# Nanobody variants against Corallincola acylphosphatase

Target, acylphosphatase from Corallincola (possibly one domain of the protein): MREARLCLVEGCVQGVGFRYYTQQEALKRGLSGYAKNLVDGRVELLIEGELSAISAMLVWLETGPRTATVESLKIDQVPCANVSEFRTL

Starting binder, a nanobody (VHH): EVQVVESGGGLVQPGGSLRLSCAASGFSLSGSYVSLGWYRQAPGNQHERVAVIVSNGNTFYPDSVKGRFTISRDNAKNTGYLQMNSLKSEDTAVYYCAARDLLYRPDIYWGQGTQVTVSS

Folding the sequences together gives this model.
Amino acid sequence: MREARLCLVEGCVQGVGFRYYTQQEALKRGLSGYAKNLVDGRVELLIEGELSAISAMLVWLETGPRTATVESLKIDQVPCANVSEFRTL
Amino acid sequence: EVQVVESGGGLVQPGGSLRLSCAASGFSLSGSYVSLGWYRQAPGNQHERVAVIVSNGNTFYPDSVKGRFTISRDNAKNTGYLQMNSLKSEDTAVYYCAARDLLYRPDIYWGQGTQVTVSS
Repeated sequence: MREARLCLVEGCVQGVGFRYYTQQEALKRGLSGYAKNLVDGRVELLIEGELSAISAMLVWLETGPRTATVESLKIDQVPCANVSEFRTL
Repeated sequence: EVQVVESGGGLVQPGGSLRLSCAASGFSLSGSYVSLGWYRQAPGNQHERVAVIVSNGNTFYPDSVKGRFTISRDNAKNTGYLQMNSLKSEDTAVYYCAARDLLYRPDIYWGQGTQVTVSS
């Protein structure tokens, strides 16, 4: 029942608290993974856990926190990495 | 088969208004994990997302259209809408409705597009 999604987020998403708020939302939903700033200005997310929690998290990510501007959200299904935390990188 | 079909495009003068419709079939726009969006593409440009509405009612608009465009949906008709007011020549584009059910189908279902032309 454990699933994973790899996401690429484009927009004004670095330097605006996006990784912090994404981490807090993921932990609230019992999800693990990471939020990683990429050198090209995108944020890479791994979101791992229960399908319904992942789906609710993805709904939140479509608009993101009010401090960020999410212009694009790409989502891929990937194998679980079986991580136990949600790290900002 | 999941489909979305746009309608309501046309020719309009600057300052005018249009309402675009997006009729969905094969899935429900009222689903708990549904995201509905509008994109536009002018020749030579990439798709620009101009509106999104998610199942919890949250919306997003880029600054280029904020205050002028409003996304909505009518769950009884399984149809989404984009109300476009105070249209400008730079709004000229093909407009696409796009939907996805984030529970099962992360891929976006695109319509065929509807042309909007704002010409003085």

Residues are numbered sequentially along each chain, not by an antibody scheme. Nothing here was measured: the structures were modelled, and every effect on binding was judged from a prediction model's assessment of the interface.

The site lay on a target helix running from about L51 to T63 and on the neighbouring strand, V70 to I75. In the starting model, target E62 formed salt bridges with binder R49 in the framework and R100 in CDR3, and accepted a hydrogen bond from S35 in CDR1. Beside this polar cluster, target L58, V59 and I75 offered a hydrophobic surface, met by binder V54, L102 and P106. Binder Y33 and L103 lay toward the beginning of the helix, around target S55.

Each variant was built on the best design so far, called the incumbent, and compared with it.

## The surroundings of target E62 and I75

V54->T, in CDR2, was predicted to diminish binding. The valine had rested against target V59 and E62, and threonine kept the same neighbours. Because the two side chains are similar in shape, the cost probably came from chemistry: a hydroxyl replaced a methyl beside a hydrophobic residue and found no hydrogen bond to the target. The starting design remained the incumbent.

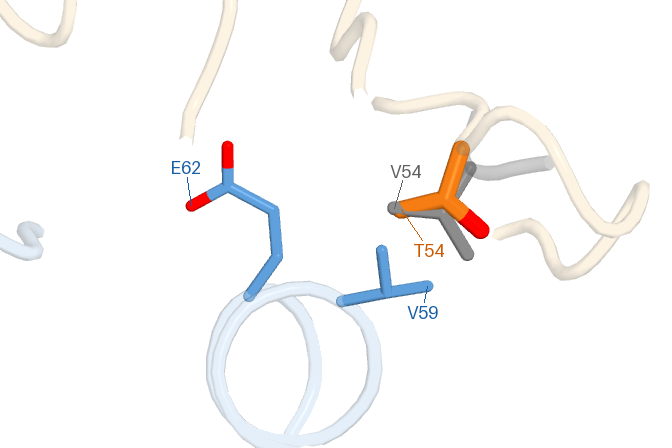
V54->T beside target V59 and E62, with the old side chain in gray, the new one in orange and target residues in blue. Here and below, any dashes link polar atoms that lie close in one sampled model; some don't hold up in repeat predictions, and the text doesn't count them.

The CDR3 mutation R100->Y was far inferior by the score. Arginine had linked the target's helix and strand, pairing with E62 while donating a hydrogen bond to the backbone of L73. With tyrosine, the model could not place the binder reliably. A neutral, rigid ring cannot form the salt bridge, which may explain much of the loss.

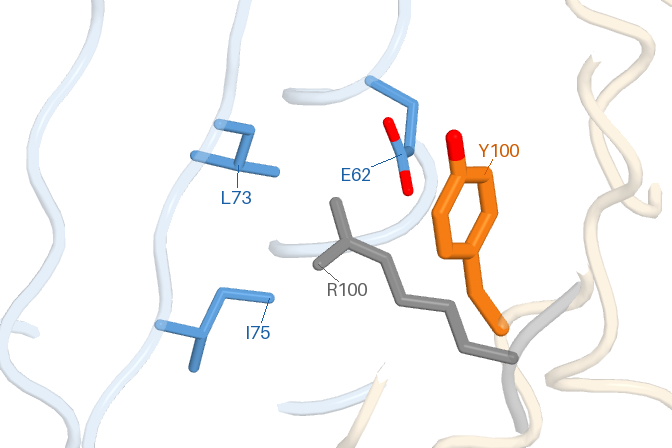
R100->Y laid onto the incumbent's pose, with target E62, L73 and I75.

S35->R, in CDR1, was expected to reduce affinity sharply. Serine had fitted closely against target E62 and hydrogen-bonded to it, whereas the variant had no dependable binding pose. Another positive charge near a glutamate might look attractive, but binder R49 and R100 were already there, and the long side chain may have crowded or repelled them.

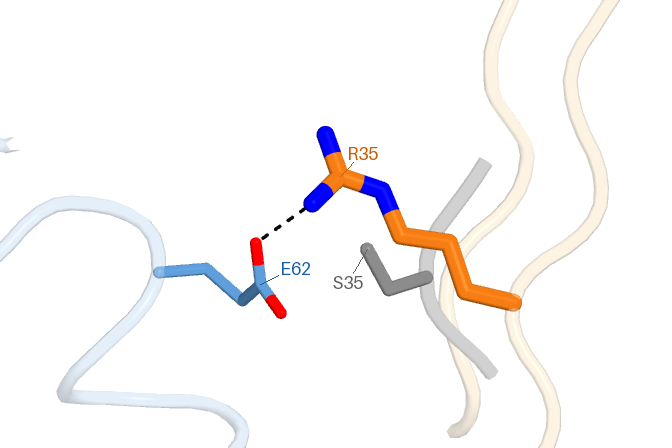
S35->R with target E62.

With P106->A in CDR3, the nanobody was predicted to bind more weakly. Alanine still touched target I75, as proline had, and new hydrogen bonds ran from the backbone of binder L103 to target S55 and from that of binder Y104 to target R5. The contacts therefore did not explain the result. One possibility is that the proline ring helped hold the loop in a useful shape.

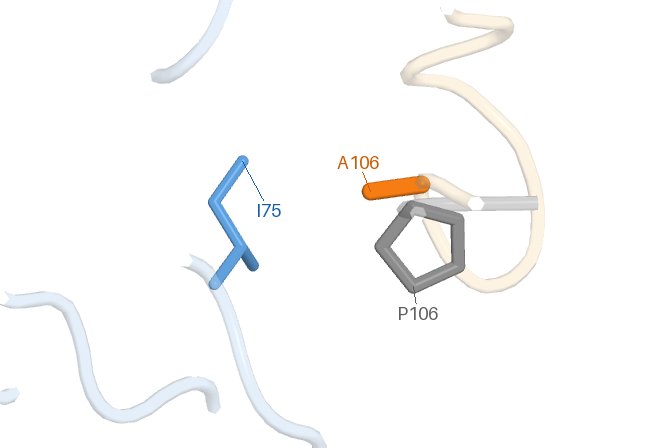
P106->A with target I75.

S35->H was predicted to diminish binding greatly. The serine that had bonded to target E62 was gone, and no trustworthy complex emerged. Histidine can donate hydrogen bonds and is often neutral, so, taken with the arginine result, this suggested that size was the shared problem at position 35.

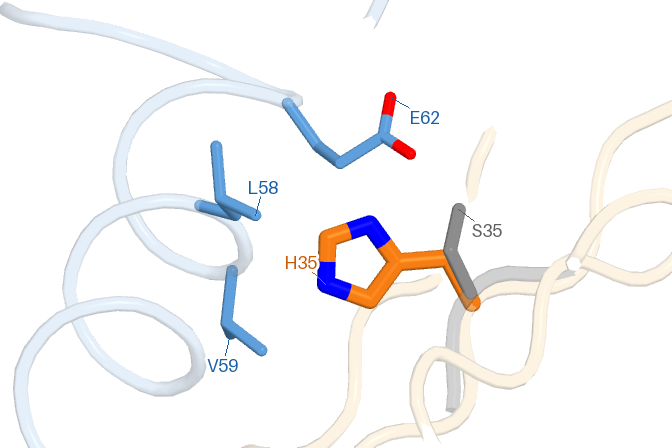
S35->H superimposed on the incumbent's pose, with target L58, V59 and E62.

## The loops along the target helix

N58->F, in CDR2, came out far inferior by the score. The asparagine had only grazed target T63, yet replacing it left the binder's placement uncertain. So light a contact could not account for a loss that large. The starting design still stood as the incumbent.

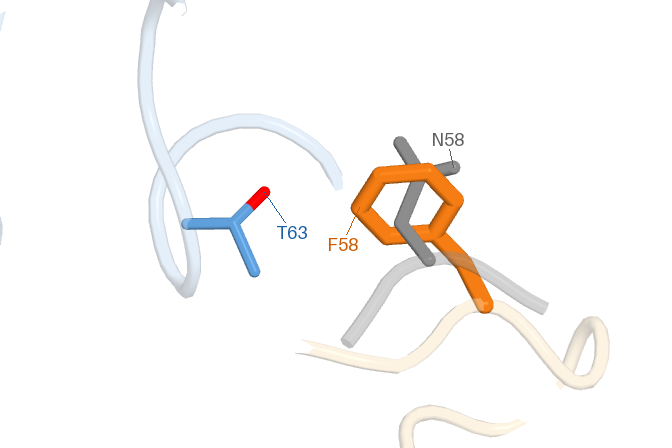
N58->F with target T63.

L102->F, in CDR3, was predicted to boost binding greatly. Leucine had lain against target L58 and V59, with its backbone hydrogen-bonded to target S55. Phenylalanine preserved these interactions and extended its packing to target S55, E62 and I75. Binder Y33 lost contact with target V59, and binder P106 with target I75, but the broad ring apparently more than compensated by filling the space between helix and strand. This variant became the incumbent.

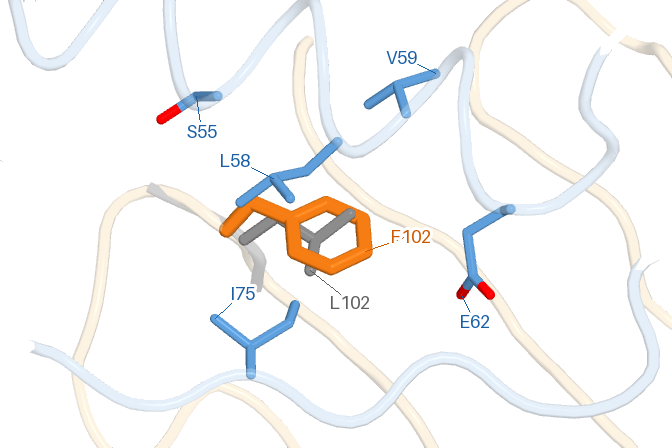
L102->F among target S55, L58, V59, E62 and I75.

Y33->P in CDR1 and R105->S in CDR3, made together, were expected to reduce affinity severely. Tyrosine had covered target S55 and A56, while proline reached only S55 and may also have strained the loop. Binder R105 had leaned on target Q77 and hydrogen-bonded to it, though it also sat near the like charge of target R5. Serine made no lasting contact, giving up the Q77 interaction along with any repulsion. The loss could not be assigned to either mutation alone, and neither was kept.

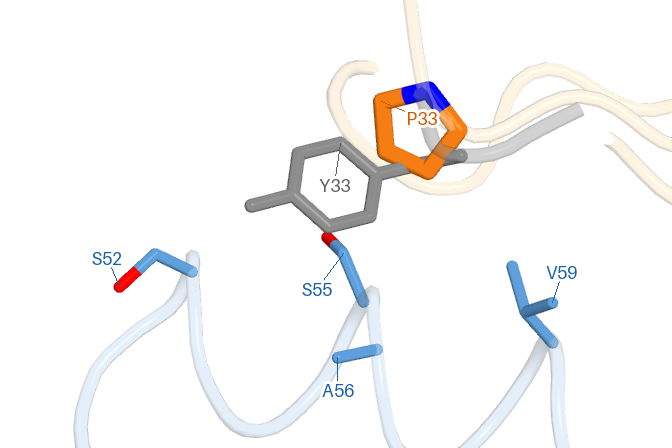
Y33->P with target S52, S55, A56 and V59.

The pair V34->L in CDR1 and I108->Y in CDR3 was expected to enhance affinity. Position 34 only skimmed target V59, both before and after. Isoleucine at 108 had made no consistent contact, but tyrosine reached target E62 with a hydrogen bond, and binder P106 settled back against target I75. Those contacts may have helped, or leucine may have improved packing within the nanobody; the mutations were never separated. Both joined F102 in the new incumbent.

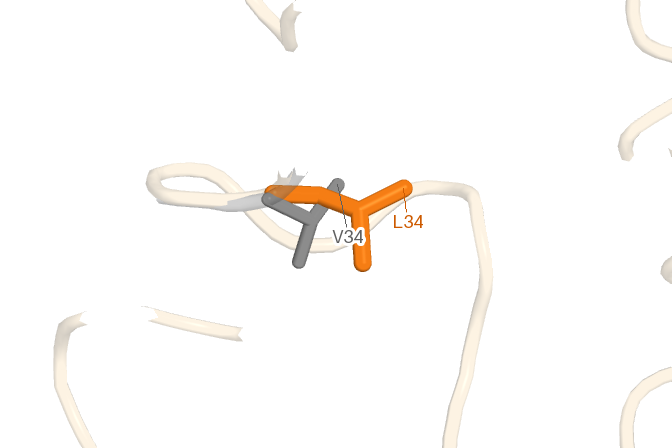
V34->L, with no target residue near enough to be drawn.

The N58->L variant was predicted to bind much more weakly. As with phenylalanine, exchanging an asparagine that merely brushed target T63 left the model unsure of the complex. Both replacements were hydrophobic, so the polar amide may have supported the shape of CDR2 or suited an exposed position. The target contacts themselves offered little explanation.

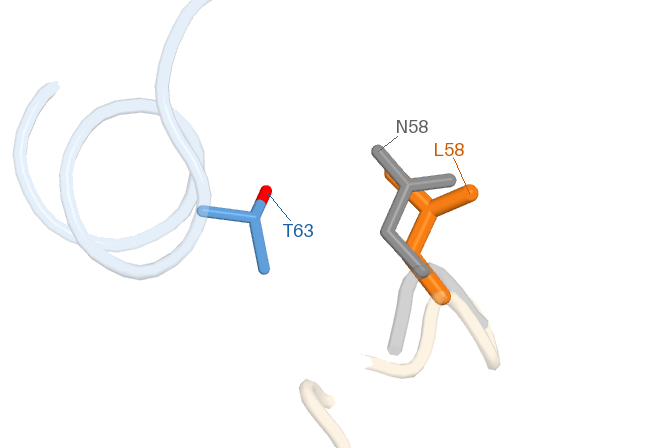
N58->L laid onto the incumbent's pose, with target T63.

## CDR3 between target E62 and L73

R100->N was far inferior to the incumbent by the score. The short, neutral side chain held no stable contact, forfeiting the salt bridge to target E62 and the hydrogen bond to the backbone of target L73. The binder also shifted, separating its F102 from target E62 and its P106 from target I75. Arginine thus seemed to help position the surrounding loop.

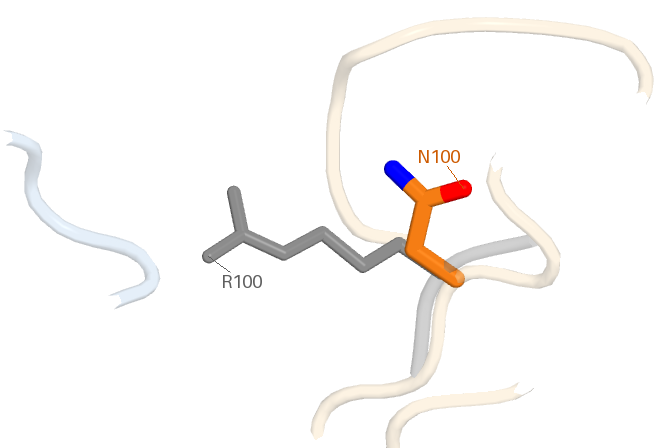
R100->N with the old binder laid onto the new pose and no target residue close enough to be drawn.

R100->K was expected to reduce affinity by a wide margin. Lysine retained the salt bridge to target E62 but lacked the bond to the target L73 backbone, and binder P106 again came away from target I75. Positive charge alone was evidently insufficient. The tyrosine, asparagine and lysine results together pointed to arginine's reach and branched guanidinium group, which can engage helix and strand at once. R100 stayed.

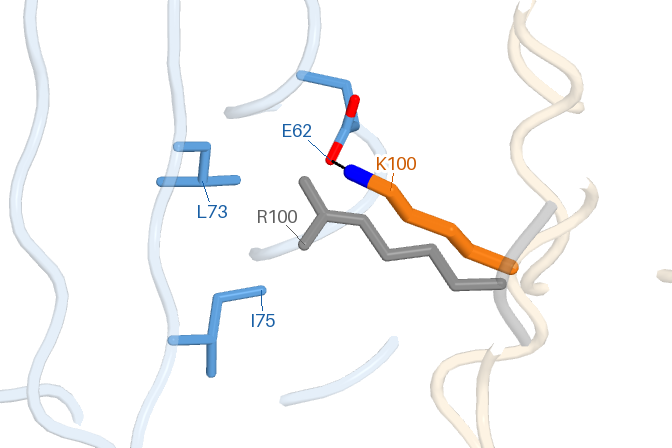
R100->K with target E62, L73 and I75.

## The V59 surface and the edge of the site

N56->D, in CDR2, left predicted binding essentially unchanged. Asparagine and aspartate both made only glancing contact with target V59. The position apparently lay far enough toward the edge to tolerate a negative charge on a side chain of similar shape. The mutation was not carried forward.

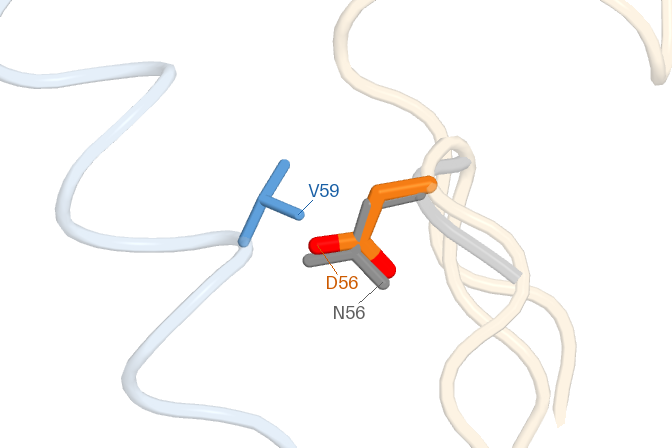
N56->D with target V59.

F102->Q was predicted to diminish binding drastically. The ring had spanned target S55, L58, V59, E62 and I75, and with glutamine the model found no convincing way to dock the binder. Glutamine has considerable length, but its flexible chain and polar tip were probably a poor match for this largely hydrophobic surface.

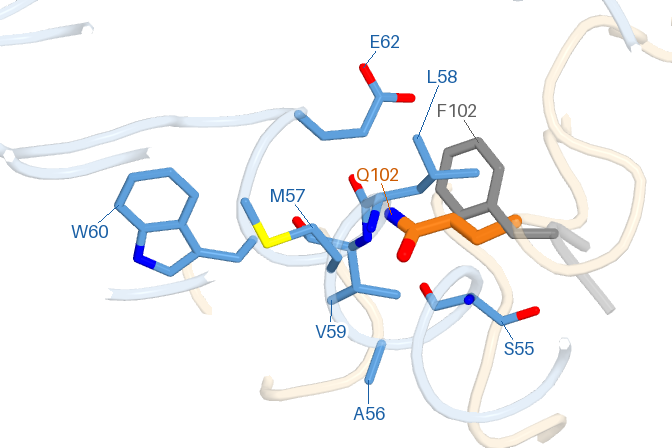
F102->Q superimposed on the incumbent's pose, with target S55, A56, M57, L58, V59, W60 and E62.

With F102->S, the design was predicted to bind far more weakly. Serine kept only a faint contact with target L58, and the backbone hydrogen bond to target S55 disappeared. Binder L103 gained contact with S55, which did not make up the difference. Across serine, glutamine, leucine and phenylalanine, the results suggested that position 102 needed hydrophobic character and benefited from a broad side chain.

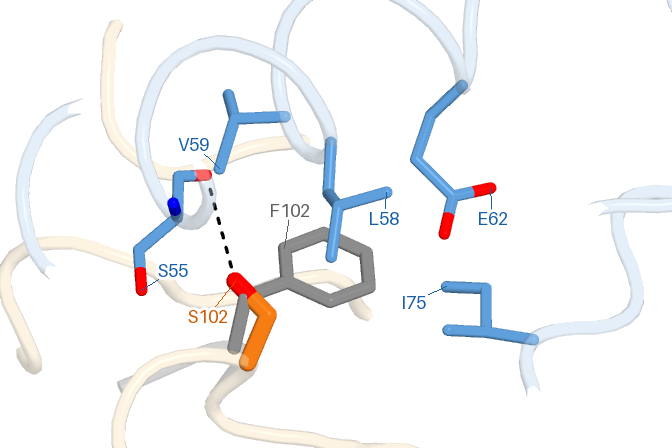
F102->S with target S55, L58, V59, E62 and I75.

F60->G, in CDR2, was superior by the score. Phenylalanine had rested on target T69, whereas glycine made only marginal contact with target T63. Elsewhere, binder V52 came against target E62, and binder Y108 lost its hydrogen bond to that glutamate. Removing the ring may have let CDR2 settle more comfortably on the helix, although the exchange of contacts did not clearly explain the gain. The variant became the incumbent.

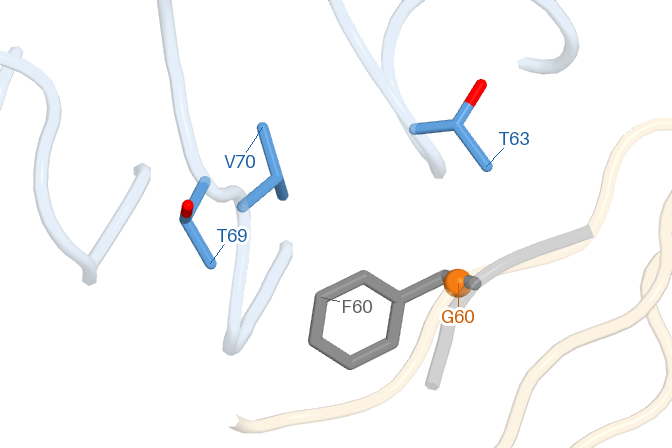
F60->G with target T63, T69 and V70.

## The interface as a whole

The best design overall carried V34->L, F60->G, L102->F and I108->Y, and was predicted to bind far more tightly than the starting nanobody. Its interface was modelled with confidence.

Final sequence: EVQVVESGGGLVQPGGSLRLSCAASGFSLSGSYLSLGWYRQAPGNQHERVAVIVSNGNTGYPDSVKGRFTISRDNAKNTGYLQMNSLKSEDTAVYYCAARDFLYRPDYYWGQGTQVTVSS

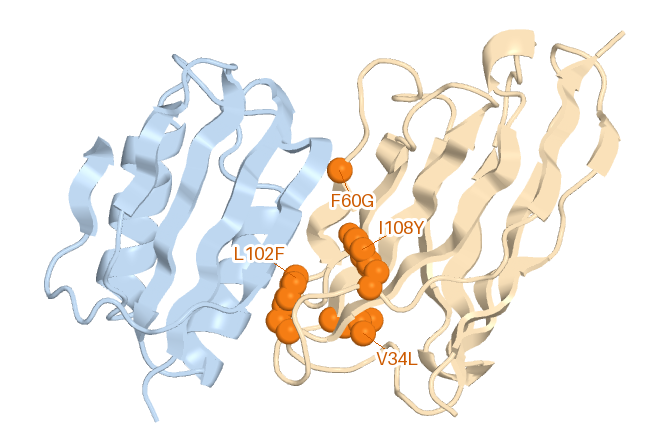
The whole final complex, with the target in pale blue, the binder in pale orange and side chains that differ from the start as orange spheres.

The predictions favored a binder that surrounded target E62 with well-fitted polar partners. That meant a small serine at 35 and an arginine at 100, which also reached the backbone of target L73. Binder R49 paired with the same glutamate and bonded to the target backbone at E62 and V70, though it was never varied.

On the adjoining hydrophobic surface, they favored phenylalanine at 102 to span target L58, V59 and I75, supported by a nonpolar valine at 54 and proline at 106. Glycine was preferred to phenylalanine at 60, so a direct contact was not always worth keeping. Binder L34 and Y108 were supported only as a pair, and position 56 accepted either asparagine or aspartate.

The changes to avoid, by these predictions, were bulky residues at 35, hydrophobic ones at 58, polar ones at 54 or 102, the combination of Y33->P and R105->S, and replacement of R100, even by lysine.